# A nanobody against a bacterial DUF559 domain-containing protein

Our site is marked by a tyrosine on a helix, offering a ring to lean on and a hydroxyl for hydrogen bonding. It belongs to our target, a bacterial DUF559 domain-containing protein. Every structure and binding effect we discuss is inferred by computation, not observed in an experiment.

Target sequence: MTDRIFNKNKTKEKRRSLRQKETEAEKITWNRLRGRKFMELKFRRQYSIGEYIVDFYCPELNLVVEIDGLIHFRKENREYDKVRTEFINSLGIKVVRFRNKEVLEDIDTVLAKLKDYISDKR

Starting nanobody: QVQLVESGGGSVQAGGSLRLSCVASGDTSSITAMGWFRQAPGKEREGVAALLTDGGRTYYADSVKGRFTVSLDNAKNTVYLQMNSLKPEDTALYYCAAVVRRFWNSVVLEYEPYWGQGTQVTVSA

Folding the sequences together gives this model.
């Protein structure tokens, strides 16, 4: 079921375009999070939790932050069938996601909204 | 808020069967996954089985595949764990877990886990 999306030639071209946008949004976000520039919090990029790699992890908050929209294309999807098992293993860790489009269009609003969330949970 | 209440634990001999139940109550419409974890004395908590509420896809730890079955009754907000061919190493405190997904604000999509109190399963040789 899941493999048919990633095996078609036209799907491959779409995946490459979406991956480029995801990488750009990840770089934009990382440039704003790195070096404790956001709320003086330390974030790790491309952090491993078990066999699952997450976009950003904040140890102080035990919080995963991910950019939603392209997660299914990571690792060439060989581990797609196990994605939900990795999710179960992370049930003790809070996960927040925000959309690729919002990062590309207005990272300042994304960070302001993330700050609101974090401040409410602290 | 979501509350989870497990039941169905107990003692059985090796080779026996047990069925665990977990009833979810409260704000259950935003639950996207439910499942089971277990913790044996002196060990870390580990995932056992899980189920996605929107498509019924299931996941199992390698140690329980073929012996355990997770299922969901959406009408009752109840997830079950059927445990067959039980072994002494299955002895543990079994926890129900649920994941709630919701927009916290216009941008942030939050995934929040909830846990039950646990039910003891003991398998004697």

Numbering runs sequentially along each chain, with no antibody scheme, and our tyrosine is target Tyr117. The binder's CDR3 loop meets it with Trp104, Val108 and Glu110. Nearby, binder Leu109 and Tyr111 pair backbone to backbone with a target strand, at Arg97 and Val95 respectively. Each candidate makes one substitution in the incumbent, our best design so far, and is compared with it.

1. We begin with E112L, in CDR3, where the glutamate has no stable contact with the target. As a result of this substitution, predicted affinity drops, and we keep the starting design. The leucine variant cannot be placed reliably on the target. Perhaps the position prefers a polar side chain, but the contacts offer no explanation.

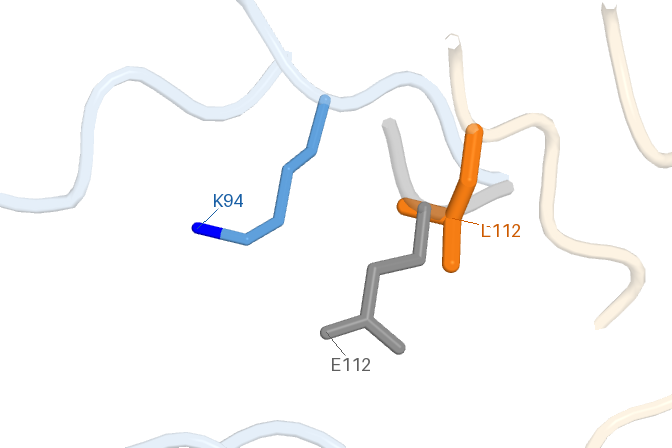
Binder substitution E112L near target Lys94, with the old side chain in gray, the new one in orange and the target in blue. Only one of the repeated predictions is pictured each time, with dashes for its possible hydrogen bonds; some don't hold up in repeat predictions, and the text doesn't count them.

2. Y111F removes the hydroxyl from a CDR3 tyrosine that rests against target Val95 and Arg97 and hydrogen-bonds to the latter. With it applied, predicted binding is maintained, and the incumbent stays. Phenylalanine keeps the packing and the backbone bond to Val95, and also touches target Thr85. The hydrogen bond to Arg97 goes, so it seems dispensable.

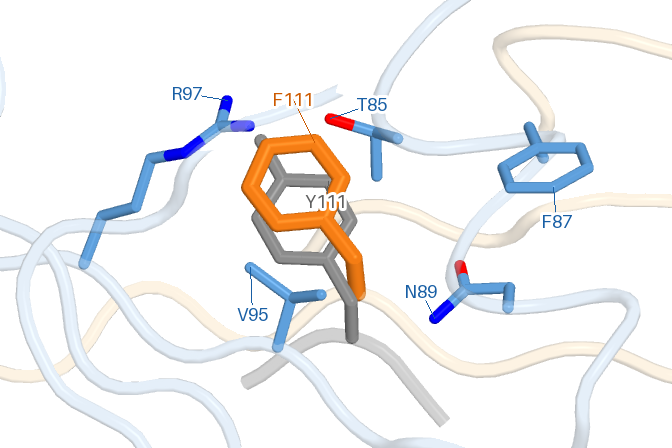
Y111F with target Thr85, Asn89, Val95 and Arg97.

3. P113M replaces a CDR3 proline that makes no lasting target contact. The prediction is that this is likely an improvement, and the candidate becomes the incumbent. Methionine lies against Glu86, Asn89 and Ser90 on a target helix. Its long, flexible side chain probably covers surface that proline cannot reach, outweighing the loss of binder Tyr111's hydrogen bond to target Arg97.

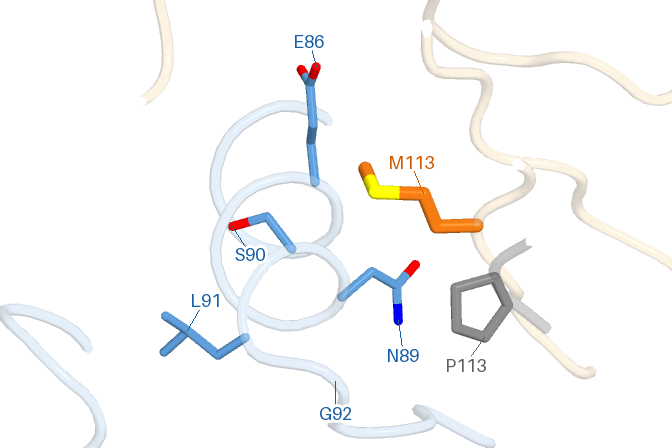
P113M with target Glu86, Asn89 and Ser90.

4. S106R puts arginine where a CDR3 serine only grazes target Glu102 and Lys113. Note that with it in place, the nanobody is expected to bind far worse, so serine stays. No dependable arrangement of the complex emerges. A long, positive side chain may crowd the loop or repel Lys113, although we cannot tell which.

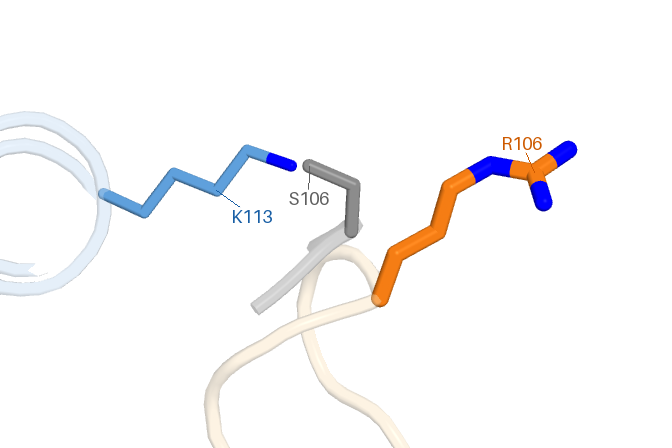
S106R beside target Lys113.

5. In CDR2, binder Asp54 forms a salt bridge with target Lys82. Consider D54I, which worsens modelled binding sharply and is set aside. Isoleucine finds no consistent partner, and binder Arg101 now sits close to Lys82, positive against positive. CDR3 contacts also shift, with some gained and some lost. The aspartate plausibly both holds the lysine and offsets the positive charge around it.

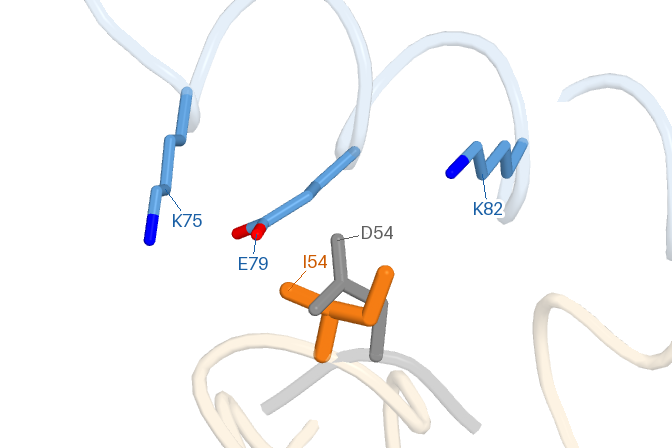
D54I with target Lys75, Glu79 and Lys82.

6. W104Y changes the CDR3 tryptophan that lies across target Asp116, Tyr117 and Asp120. The model says this weakens the interface, so we keep tryptophan. Tyrosine still touches Tyr117 and Asp120 and hydrogen-bonds to the latter, but it loses Asp116. Elsewhere, contact with target Arg97 grows while binder Glu110 leaves target Val96. The broad indole ring may be worth more than a hydrogen bond for which water can compete.

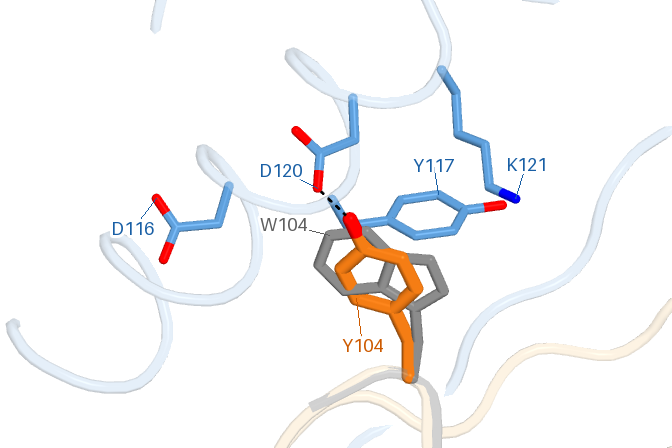
W104Y with target Asp116, Tyr117, Asp120 and Lys121.

7. G55S adds a side chain to a CDR2 glycine that has no regular contact with the target. As a result, computed affinity is gained, and we carry the serine forward alongside binder Met113. Ser55 hydrogen-bonds to target Glu79. A small hydroxyl donor suits a carboxylate, and that bond probably accounts for the gain.

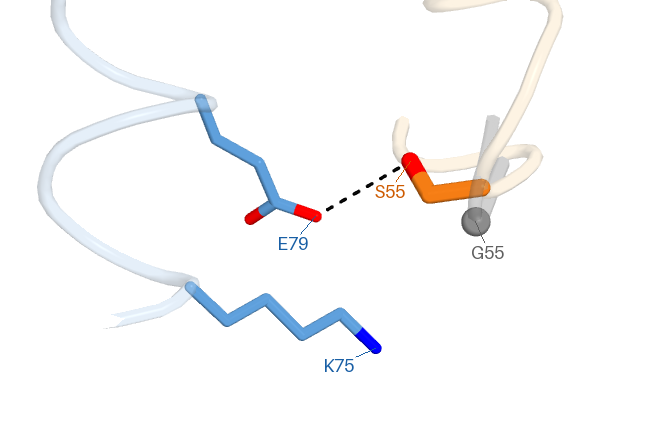
G55S with target Lys75 and Glu79.

8. V99Y enlarges a CDR3 valine that sits against target Glu86. With it applied, predicted binding is greatly reduced, and the incumbent stands. Tyrosine still touches Glu86, and binder Tyr59 picks up target Met1. However, binder Phe37 leaves target Ser90, binder Leu52 leaves target Glu79, and binder Asp54 loses its salt bridge to target Lys82. The larger ring seems to wedge this face of the nanobody away from the helix.

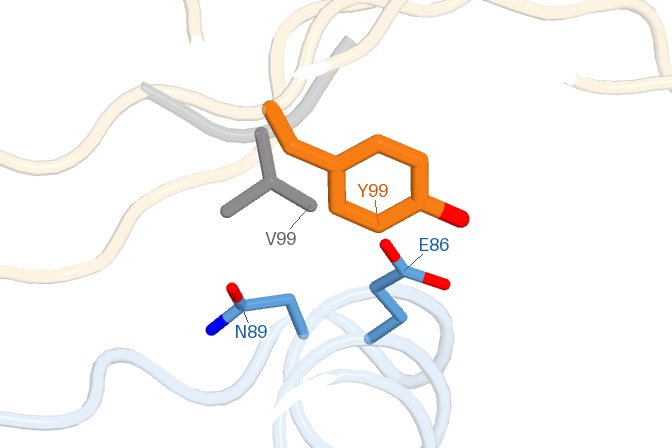
V99Y with target Glu86 and Asn89.

9. E112Q returns us to binder Glu112, which in the present incumbent leans on target Lys94 and forms a salt bridge with it. By the calculation this is likely a wash, so glutamate stays. Glutamine keeps the packing without the salt bridge. The charge therefore seems to matter little, and the earlier leucine result may reflect polarity or shape, though it comes from a different incumbent.

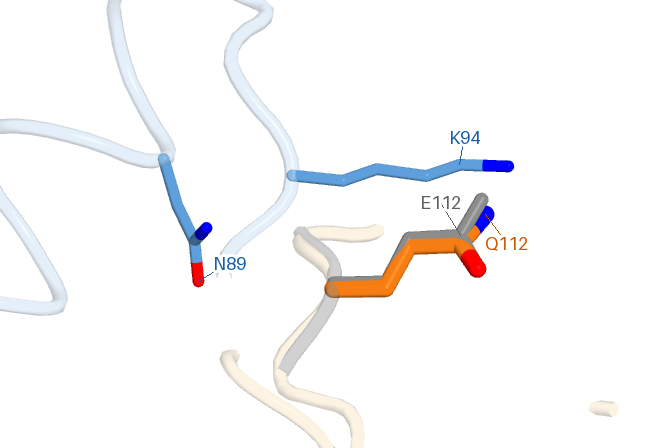
E112Q with target Asn89 and Lys94.

10. Y59R exchanges a CDR2 tyrosine that touches target Val83. With arginine in place, the nanobody is predicted to bind far better, and we have a new incumbent. Arg59 preserves the Val83 contact and adds a salt bridge to target Glu86. Arginine appears to suit both neighbours, with a hydrocarbon stem for the valine and a charged tip for the glutamate.

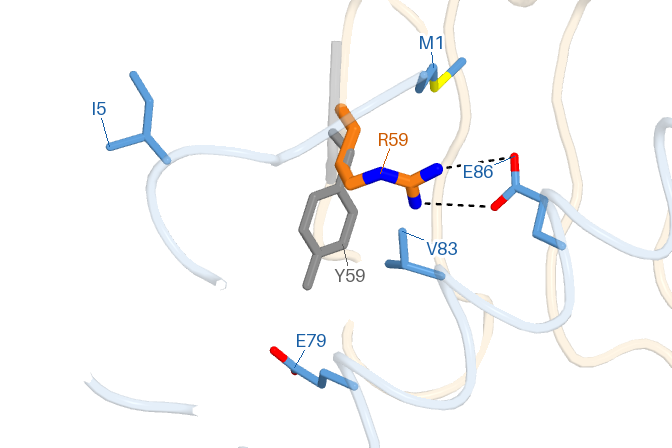
Y59R with target Glu79, Val83 and Glu86.

11. N105R alters a CDR3 asparagine that nestles against target Lys113 and hydrogen-bonds to its backbone. The model says the interface is much weaker, and we retain asparagine. The variant has no trustworthy bound position. Arginine is probably too long to reproduce that close backbone bond, and it would bring positive charge next to a lysine.

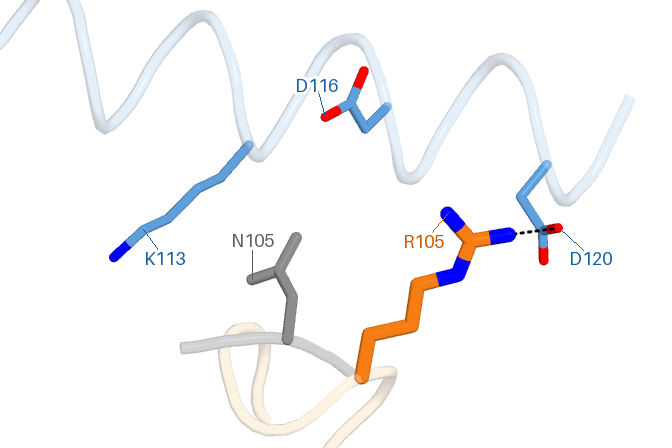
N105R with target Lys113, Asp116 and Asp120.

12. V108D changes the CDR3 valine tucked among target Val96, Lys113 and Tyr117. As a result, much of the predicted affinity is lost, and the candidate is dropped. The calculation does not settle on a convincing complex. Those target residues seem to offer a largely nonpolar pocket, including the lysine's stem, where a carboxylate would be costly to bury.

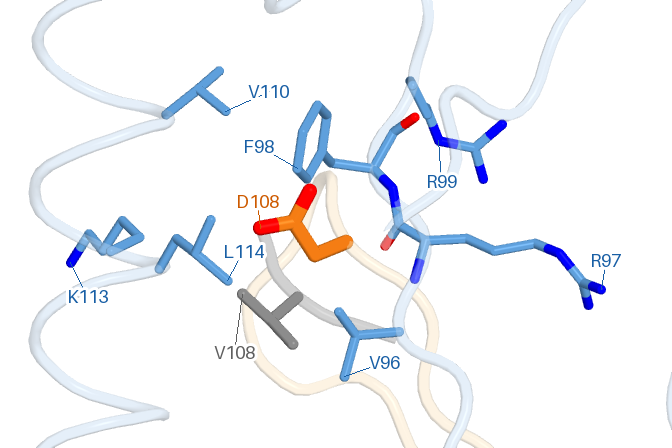
V108D laid onto the earlier design's pose, with target Val96, Phe98, Lys113 and Leu114.

13. V108A puts alanine in place of that same valine, between target Val96, Lys113 and Tyr117. With it applied, modelled binding is severely reduced, and valine remains. Again the placement is uncertain. Alanine has no charge, so charge alone cannot explain both results. The pocket probably needs filling with nonpolar bulk, which neither replacement supplies enough of.

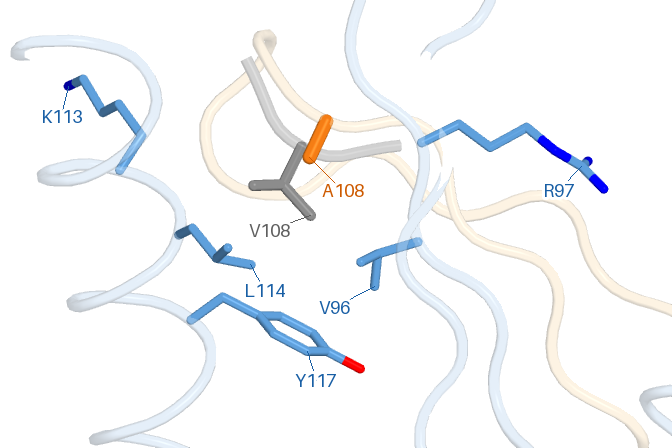
V108A laid onto the earlier design's pose, with target Val96, Lys113, Leu114 and Tyr117.

14. In CDR3, binder Leu109 meets target Arg97 through a hydrogen bond between their backbones. L109M is predicted to make little difference, so we keep leucine. Methionine makes the same bond. Because the main chain provides the contact, a side chain of similar size and character can presumably stand in.

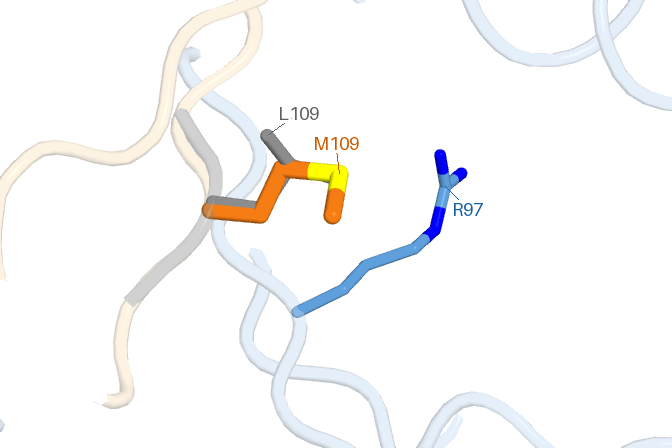
L109M beside target Arg97.

15. R57I replaces a CDR2 arginine that lies along target Glu79 and forms a salt bridge with it. Here the nanobody is expected to bind about the same, and the incumbent is unchanged. Isoleucine touches Glu79 without any charge pairing. Perhaps this salt bridge barely repays the cost of taking its partners out of water.

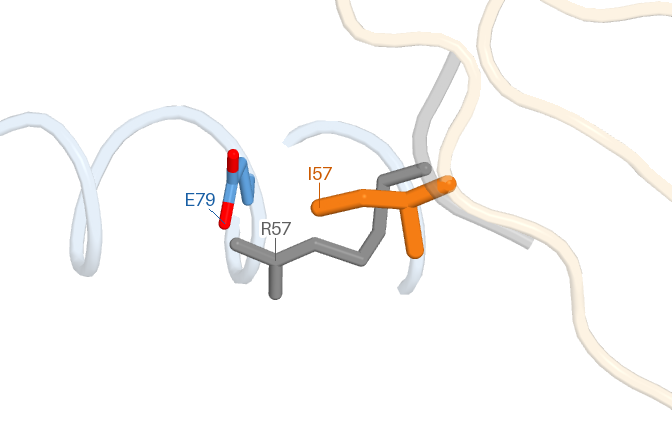
R57I beside target Glu79.

The best design overall is candidate 10, which carries P113M, G55S and Y59R. It is predicted to bind far better than the starting nanobody, and its interface is modelled with confidence.

Final sequence: QVQLVESGGGSVQAGGSLRLSCVASGDTSSITAMGWFRQAPGKEREGVAALLTDSGRTRYADSVKGRFTVSLDNAKNTVYLQMNSLKPEDTALYYCAAVVRRFWNSVVLEYEMYWGQGTQVTVSA

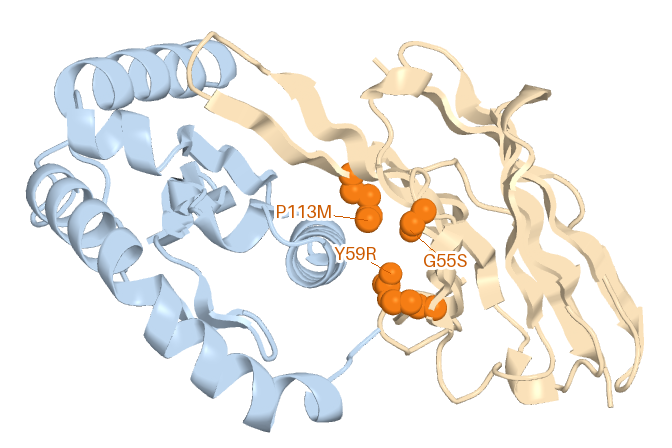
The whole final complex, with the target in pale blue, the binder in pale orange and the side chains that differ from the start as orange spheres.

So what does this target want? Around target Lys113 and Tyr117, the predictions favor a closely fitted CDR3: a broad aromatic ring at binder position 104, a short amide at 105, a small residue such as serine at 106, and valine's nonpolar bulk at 108. Along the target strand, they favor preserving the backbone pairing of binder positions 109 and 111, where conservative side-chain changes are tolerated. Binder position 112 accepts either glutamate or glutamine.

The predicted gains all lie along the target's helical stretch from Glu79 to Ser90. There the binder does best with serine at 55 for target Glu79, arginine at 59 for target Val83 and Glu86, and methionine at 113 to extend the packing, while keeping aspartate at 54 for target Lys82. Salt bridges appear unequal: those from binder positions 54 and 59 seem valuable, while those from 57 and 112 seem optional.

Finally, the predictions argue against arginine at binder positions 105 and 106, a bulky ring at 99, a smaller ring at 104, a smaller or acidic residue at 108, and hydrophobic replacements for the acids at 54 and 112.